# Designing a minibinder against a DUF1684 domain-containing protein

The target is the DUF1684 domain-containing protein from Halanaeroarchaeum sulfurireducens.

Target sequence: MPESDFDESAWRERVREYRSEKDAFLATDPDSPIPEDDRDAFDGLPYFSLDTKARVVARLQWVQDPETVELPANRGPGIEYERVGTLGFSYGGDHHVLTAYRAPSADELLVPFRDATSGDETAKTGRYVTMSVDDVETGADVALDFNLAYHPFCVYDDDYVSALPPENNELAVAIRAGERL

Starting minibinder sequence: MSEKAKEALRKIKEIAEEYDDPAGYAKAFHLIQLLRRKGMDPEDAEEILDAFYDFAEENGVDAEDFISKASFINMKVTEETKKFMKKFLDKYAQ

Here is the predicted structure of the unmutated complex.
Amino acid sequence: MPESDFDESAWRERVREYRSEKDAFLATDPDSPIPEDDRDAFDGLPYFSLDTKARVVARLQWVQDPETVELPANRGPGIEYERVGTLGFSYGGDHHVLTAYRAPSADELLVPFRDATSGDETAKTGRYVTMSVDDVETGADVALDFNLAYHPFCVYDDDYVSALPPENNELAVAIRAGERL
Amino acid sequence: MSEKAKEALRKIKEIAEEYDDPAGYAKAFHLIQLLRRKGMDPEDAEEILDAFYDFAEENGVDAEDFISKASFINMKVTEETKKFMKKFLDKYAQ
Repeated sequence: MPESDFDESAWRERVREYRSEKDAFLATDPDSPIPEDDRDAFDGLPYFSLDTKARVVARLQWVQDPETVELPANRGPGIEYERVGTLGFSYGGDHHVLTAYRAPSADELLVPFRDATSGDETAKTGRYVTMSVDDVETGADVALDFNLAYHPFCVYDDDYVSALPPENNELAVAIRAGERL
Repeated sequence: MSEKAKEALRKIKEIAEEYDDPAGYAKAFHLIQLLRRKGMDPEDAEEILDAFYDFAEENGVDAEDFISKASFINMKVTEETKKFMKKFLDKYAQ
């Protein structure tokens, strides 16, 4: 899944364009999670600097018979997701594993996680990476790009109920990439 | 609505009522979306969804807008969410 010829310049441009489009959505869209009274003061989301080392190659392993589990929520009852696979990767000299989930009827994988920045440089809720994987067989290498990590909407507005990372998706290392506080 | 569909809605209503919080009713909506995955006959699950669309129309609620705001990842939940879902469950879970 890493592109056979990774173009760092094109990747940087694409991430910056995505972030610019997201900021415009957050500032102006009626469905923005930024409370309406706060939108005039909204000046874009803060991010860590782009870090090519935080775009890791992960080994995807699919679960054969996905089970429905409840992820914790910031409030109220747990939210049902399918536990669909694991992503194994190296970062900071150590090996890590994150469990990947899928919301019912969603095509994309959700990878909720906490790391050593959670509750300090990033929200205590943890963050997500969302991944599109096309017809990927179990055991294949895919890109897991923590530069695309983002906060749940409940960080911006308490009216949102957001699924939060389970205990098994807490990393002992700091992932200083993606959205921050 | 079939007796199996009504029974499923009664169970979902009980789950929503365990919380005095709009989030309980948000969970109720998510459980309705999961009925087929939990083994309900597709025709019974479709009856519930059809009732939801009819109910939204009857109450001046744009069902597609409600669905788009009720994502599993980030669901906006307010007292309005609670009122709408409670009315739906009160009507159809009998």

All structures and effects on binding described here are computer predictions, not measurements.

## Step 1: Q33L

Problem: The binder's Gln33, in helix 2, has no steady contact with the target. Does changing it to leucine matter?

Solution: The substitution is predicted to be beneficial and enters the running best. Leu33 has no steady target contact either, although binder Lys76 gains a salt bridge to target Asp157. The local contacts do not explain the gain.

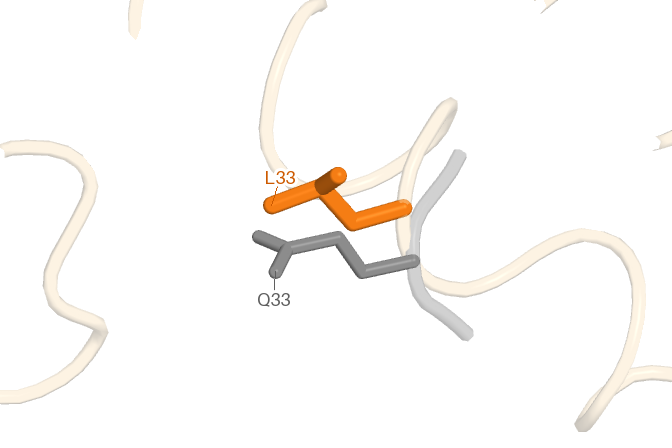
Q33L, with the old side chain gray and the new one orange; target residues, blue in close-ups, are too distant to appear here. In every panel, a dashed line is a polar contact in that particular model; the text goes by what most predictions agree on, which may be fewer bonds.

## Step 2: L31Y + F72V + N74V + M75W

Problem: Binder Leu31 grazes target Glu80, and the binder's loop residue Phe72 contacts target Ile79, Tyr81, Ala103 and Pro104. In the binder's strand, Asn74 hydrogen-bonds to target Phe153 and Ser162, and Met75 pairs backbones with target Val161. What happens when all four change?

Solution: The variant scores far below the running best. Tyr31 hydrogen-bonds to target Glu80 and Trp75 keeps the backbone pairing, but Val72 disengages and Val74 loses both hydrogen bonds. Valine probably replaces neither a broad aromatic ring nor a polar amide.

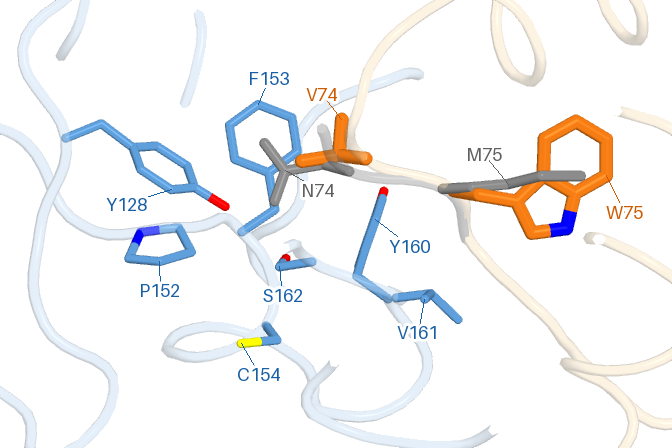
N74V + M75W near target Phe153, Val161 and Ser162.

## Step 3: G24A + K27I + L31R + L34M

Problem: Along binder helix 2, Gly24 grazes target Pro77, Lys27 forms a salt bridge with target Glu70, Leu31 grazes target Glu80, and Leu34 rests on target Glu80 and Pro104. How does this combination fare?

Solution: It is predicted to bind better and becomes the running best. Ile27 covers target Gly76, Pro77, Ile79 and Val161. Arg31 pairs with target Glu70 and Glu80 and hydrogen-bonds to the target's Gly78 backbone. Met34 adds target Tyr81, while Ala24 remains peripheral. Arginine plausibly takes over lysine's polar role, freeing position 27 for nonpolar packing, though no substitution is tested alone.

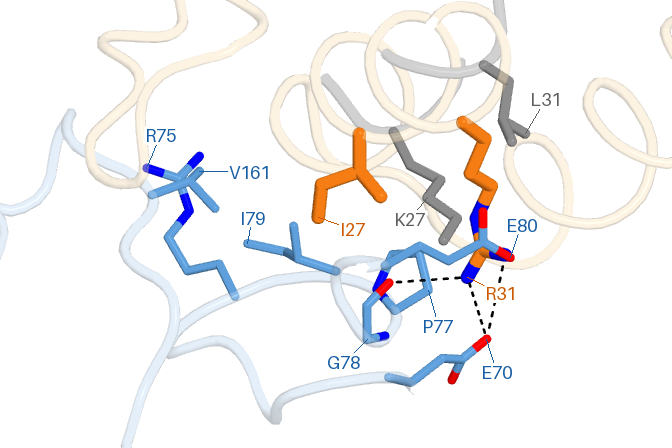
K27I + L31R with target Glu70, Pro77, Ile79 and Glu80.

## Step 4: D21Y + R31S + L33F + R37I

Problem: Binder Asp21 forms a salt bridge with target Arg75, Arg31 with target Glu70 and Glu80, and Arg37 with target Glu82. Binder Leu33 now touches target Pro104. What follows from replacing them?

Solution: Predicted binding is far worse. Tyr21 has no steady contact, Ser31 only brushes target Glu80, and Phe33 and Ile37 rest on target Pro104. Losing these salt bridges together is the likely cost.

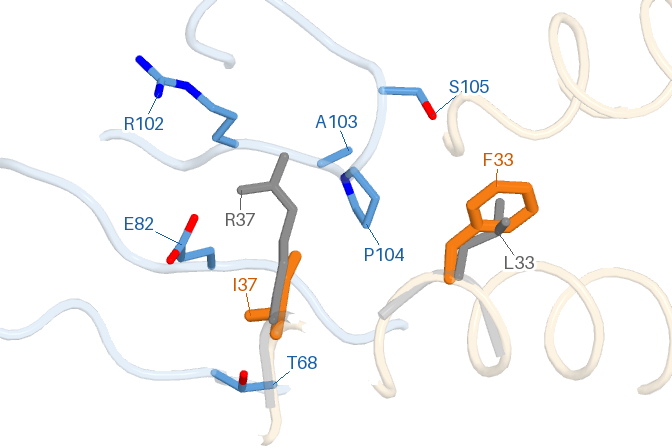
L33F + R37I beside target Glu82, Arg102 and Pro104.

## Step 5: P22E + A23I + M34Y + I73T

Problem: Binder Pro22 skims target Arg75, and Ala23 touches target Arg75 and Val161. Binder Met34 lies against target Glu80, Tyr81 and Pro104, and Ile73 against target Tyr81, Leu110 and Tyr128. Where does this variant land?

Solution: It scores far below the running best. Glu22 makes no steady contact and Ile23 keeps its partners, while Tyr34 retains only target Pro104 and Thr73 only target Tyr81. Thinner packing in both helix and loop may be responsible.

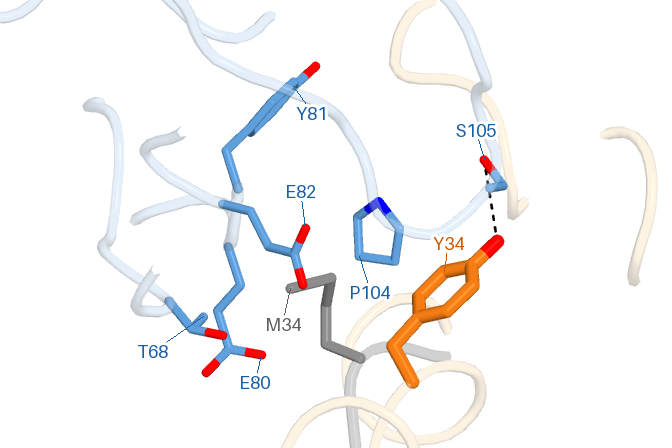
M34Y with target Glu80, Tyr81 and Pro104.

## Step 6: R31L + I73G + N74D + V77A

Problem: Binder Arg31 bridges two target glutamates, Ile73 meets the target's Leu110 and Tyr128 patch, Asn74 hydrogen-bonds to target Phe153 and Ser162, and Val77 touches target Val161. What do these substitutions do?

Solution: Together they are predicted to be deleterious. Leu31 forms no salt bridges, and Gly73 and Ala77 make only backbone hydrogen bonds. Asp74 preserves asparagine's contacts, so the lost charge pairing, reduced packing or glycine's flexibility are likelier causes.

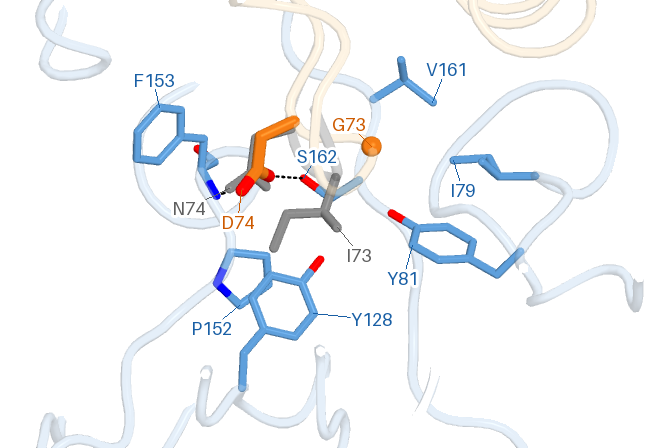
I73G + N74D near target Tyr81, Phe153 and Ser162.

## Step 7: D21Q + R31Q + M34Q

Problem: Binder Asp21 pairs with target Arg75, Arg31 with target Glu70 and Glu80, and Met34 lies against target Glu80, Tyr81 and Pro104. How does glutamine at all three positions compare?

Solution: It is predicted to bind far worse. Gln21 and Gln31 make only glancing contacts, and Gln34 hydrogen-bonds to the target's Glu80 backbone but leaves target Tyr81. Neutral amides seem poor replacements for this mix of charge and nonpolar surface.

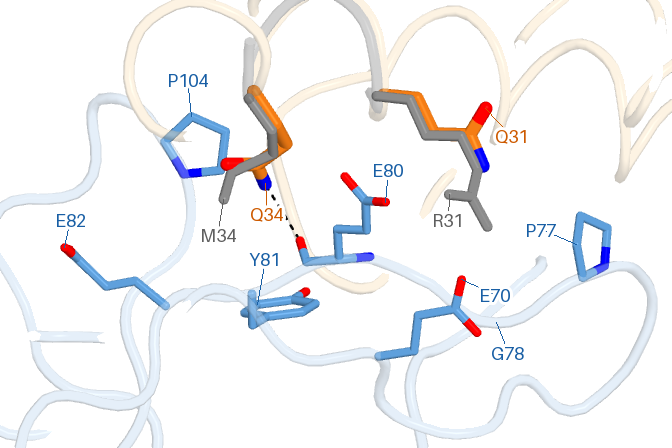
R31Q + M34Q with target Glu70, Glu80 and Tyr81.

## Step 8: A23N + L33Q + M34I

Problem: In binder helix 2, Ala23 touches target Arg75 and Val161, Leu33 touches target Pro104, and Met34 reaches target Tyr81. What is the effect of changing them?

Solution: The design scores far below the running best. Asn23 adds a hydrogen bond to the target's Arg75 backbone, Gln33 loses contact, and Ile34 trades target Tyr81 for Thr68. Reversing step 1 may contribute, and branched isoleucine may fit less well than flexible methionine.

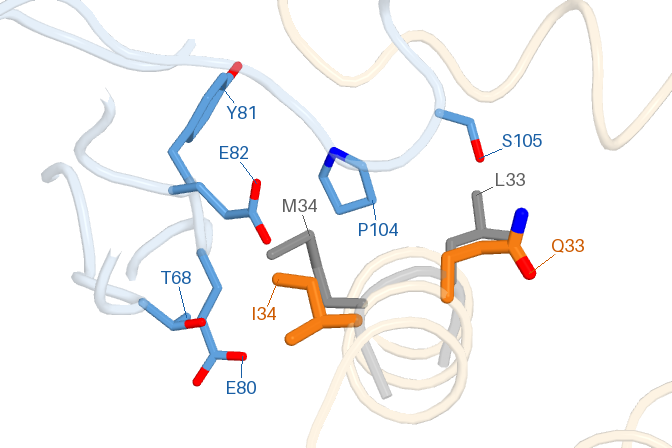
L33Q + M34I near target Thr68, Tyr81 and Pro104.

## Step 9: A23V + R31A + R37N + K38P

Problem: Binder Ala23 sits against target Arg75 and Val161, while binder Arg31, Arg37 and Lys38 share salt bridges to target Glu70, Glu80 and Glu82. How does the design respond?

Solution: The set is predicted to be strongly deleterious. The binder cannot be placed reliably, so its new contacts are unknown. Removing three positive charges opposite an acidic surface, and putting proline into a helix, are both plausible causes.

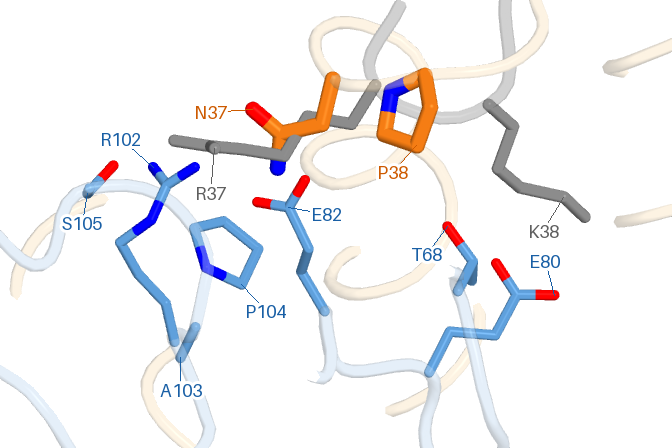
R37N + K38P with target Glu80, Glu82 and Pro104.

## Step 10: Y19S + D21E + S71E

Problem: Tyr19, in binder helix 1, covers target Gly76 and Pro77. In the binder's loops, Asp21 pairs with target Arg75 and Ser71 skims target Ala103 and Ser105. Does changing them shift the prediction?

Solution: The result is about neutral, and the running best stays. Ser19 gives up most packing, Glu21 swaps the salt bridge for a hydrogen bond to the target's Gly76 backbone, and Glu71 hydrogen-bonds to target Ser105. These contacts may matter little, or gains and losses may cancel.

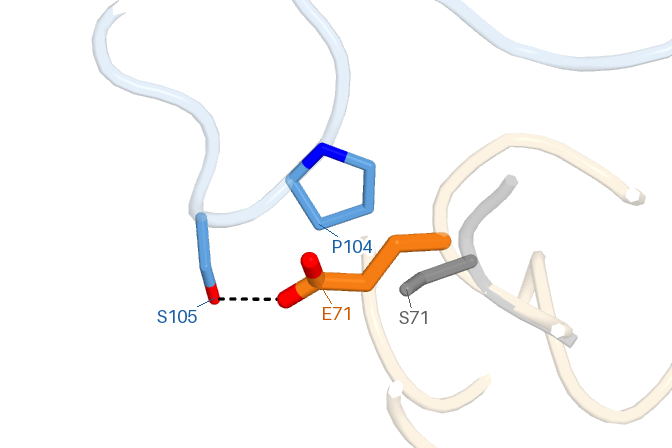
S71E beside target Pro104 and Ser105.

## Step 11: I27M

Problem: Binder Ile27 nestles against target Gly76, Pro77, Ile79 and Val161. How does methionine, also nonpolar, compare?

Solution: It is predicted to bind worse. Met27 keeps target Ile79 and Val161 but loses Gly76 and Pro77. This single substitution suggests that shape matters here, with compact, branched isoleucine following the target's loop more closely.

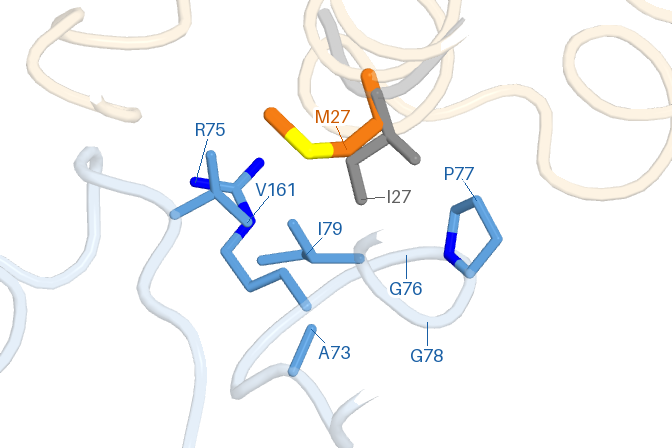
I27M among target Gly76, Pro77, Ile79 and Val161.

## Step 12: I73E

Problem: Binder Ile73 contacts target Tyr81, Leu110 and Tyr128. What does a negative charge do here?

Solution: The variant scores about level with the running best and is not kept. Glu73 still touches target Leu110 and Tyr128, leaves target Tyr81, and gains a backbone hydrogen bond to target Ala163. A large hydrophobic side chain appears unnecessary at this position.

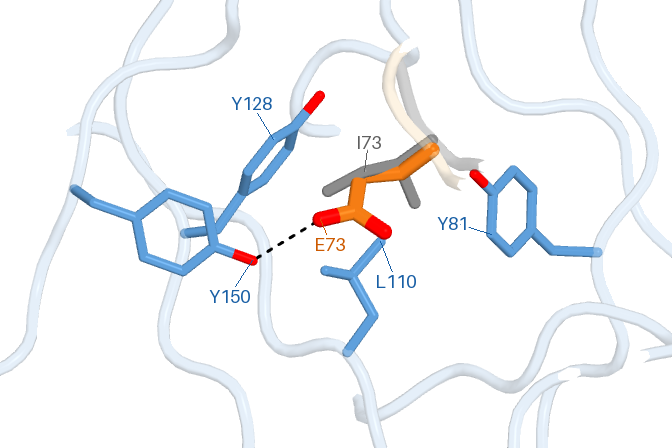
I73E with target Tyr81, Leu110 and Tyr128.

## Step 13: I15H + I73V + N74E

Problem: Ile15, in binder helix 1, touches target Pro77. Binder Ile73 meets target Leu110 and Tyr128, and Asn74 hydrogen-bonds to target Phe153 and Ser162. What comes of this trio?

Solution: It is predicted to be roughly neutral, leaving the running best unchanged. His15 keeps its partner, Val73 shifts to target Ile79 and Val161, and Glu74 touches target Phe153 without either hydrogen bond. New packing, including binder Arg37 on target Glu82, may offset that loss.

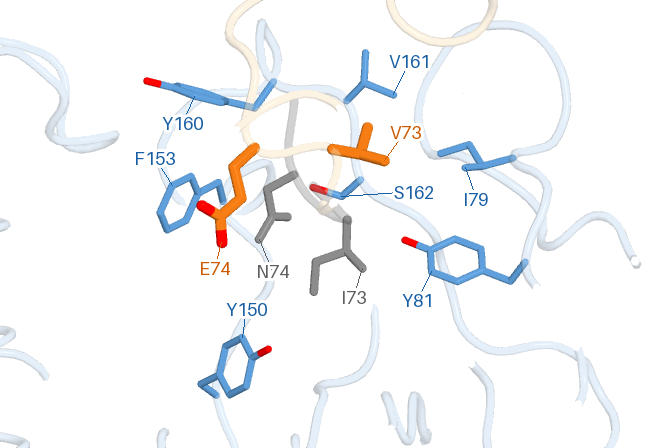
I73V + N74E near target Ile79, Phe153 and Val161.

## Step 14: A23R + M34Q + R37E

Problem: Binder Ala23 touches target Arg75 and Val161, Met34 spans target Glu80, Tyr81 and Pro104, and Arg37 pairs with target Glu82 while lying near target Arg102. How does the new charge pattern fare?

Solution: It scores far below the running best. Arg23 gains a salt bridge to target Asp158 but sits by the like-charged target Arg75. Gln34 keeps only target Pro104, Glu37 leaves target Glu82 for Ser105, and binder His30 loses its hold. A loosened helix 2 probably outweighs the new bridge.

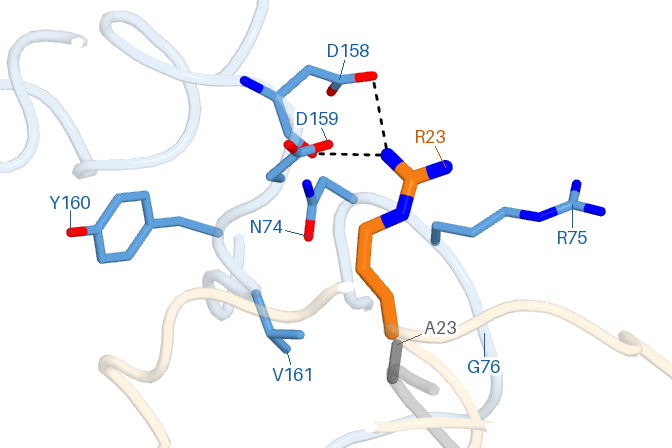
A23R with target Arg75, Asp158 and Val161.

## Step 15: I73A + N74D + V77A

Problem: Binder Ile73 touches target Tyr81, Leu110 and Tyr128, Asn74 hydrogen-bonds to target Phe153 and Ser162, and Val77 meets target Asp159 and Val161. What happens with this combination?

Solution: It is predicted to bind better and becomes the running best, although binder Asp21 loses its salt bridge. Ala73 keeps target Leu110 and Tyr128 and pairs backbones with target Ala163. Asp74 retains its hydrogen bonds and adds target Pro152, Ala77 keeps both partners, and binder Phe72 gains contacts. Smaller side chains may let this segment settle closer. Step 6 shares N74D + V77A, so its decline points to R31L, glycine at position 73, or both.

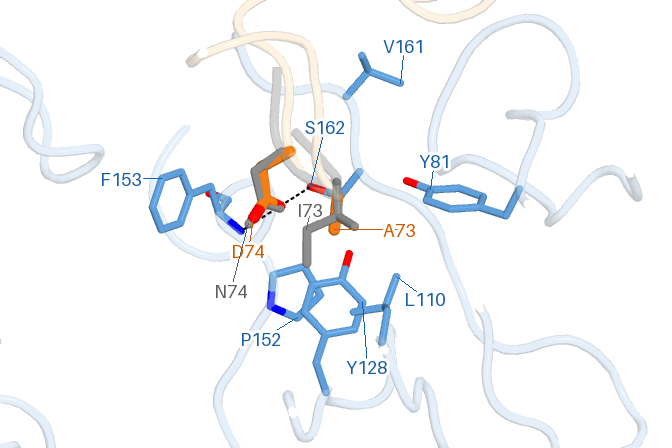
I73A + N74D near target Leu110, Tyr128, Pro152 and Phe153.

## Step 16: Y19F + M34W + K38Q + D74L

Problem: Binder Tyr19 covers target Gly76 and Pro77, Met34 reaches target Tyr81, Lys38 pairs with target Glu80, and Asp74 hydrogen-bonds to target Phe153 and Ser162. How do the replacements compare?

Solution: They are predicted to be strongly deleterious as a set. Phe19 keeps its contacts and Trp34 spreads onto target Glu82 and Ala103. However, Gln38 reduces a salt bridge to a hydrogen bond, and Leu74 loses both hydrogen bonds. The lost polar contacts or tryptophan's bulk may be to blame.

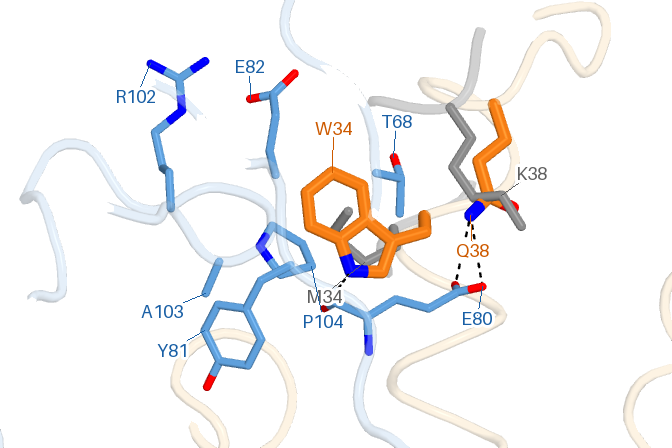
M34W + K38Q with target Glu80, Tyr81 and Glu82.

## Step 17: A23E + F72Y + D74H + A77I

Problem: Binder Ala23 and Ala77 both touch target Val161, Phe72 sits among target Ala103, Ala106, Leu110 and Thr130, and Asp74 hydrogen-bonds to target Phe153 and Ser162. What do larger side chains do here?

Solution: The variant is predicted to bind far worse. Ile77 adds packing, but Glu23 leaves target Val161, Tyr72 keeps only the two target alanines, and His74 lacks both hydrogen bonds. The loop and strand probably seat less well, though the individual effects cannot be separated.

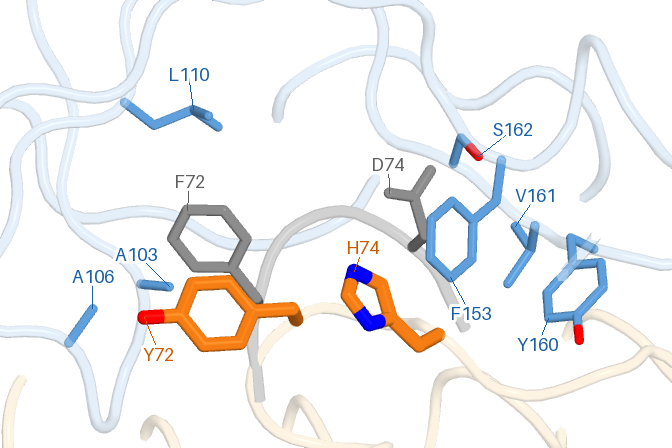
F72Y + D74H near target Ala103, Ala106, Leu110 and Phe153.

## What the predictions favor

The best design carries Q33L + G24A + K27I + L31R + L34M + I73A + N74D + V77A, from steps 1, 3 and 15. It scores far above the start, and its interface is predicted with confidence.

Final sequence: MSEKAKEALRKIKEIAEEYDDPAAYAIAFHRILMLRRKGMDPEDAEEILDAFYDFAEENGVDAEDFISKASFADMKATEETKKFMKKFLDKYAQ

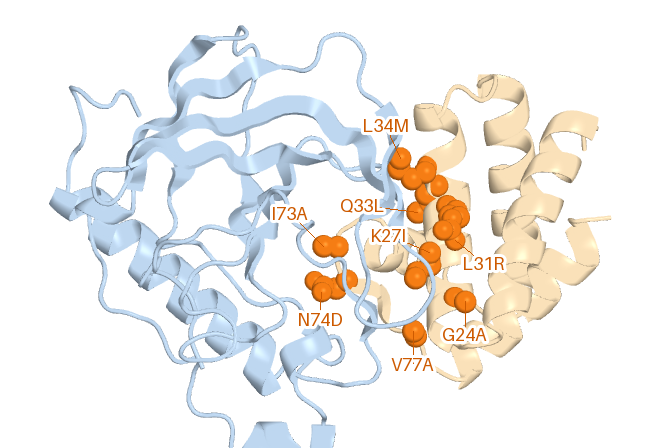
The final complex, with the target pale blue, the binder pale orange and side chains that differ from the start as orange spheres.

On binder helix 2, the predictions favor positive charge at Arg31, Arg37 and Lys38, facing target Glu70, Glu80 and Glu82. Alongside these they favor nonpolar residues: a small Ala23, branched Ile27 against target Pro77 and Ile79, Leu33 by target Pro104, and flexible Met34 reaching target Tyr81. Of these, only positions 27 and 33 are tested alone.

From binder positions 72 to 77, they favor Phe72 near target Leu110, alanine at 73 and 77, and a short hydrogen-bonding side chain, aspartate or asparagine, at 74. The backbone here pairs with target Asp159, Val161 and Ala163. Position 73 tolerates some variety, and the salt bridge from binder Asp21 appears dispensable.

The predictions disfavor methionine at binder position 27, and combinations that strip positive charge from helix 2, put proline at 38, enlarge Ala23, replace Met34 or Phe72, or make position 74 nonpolar.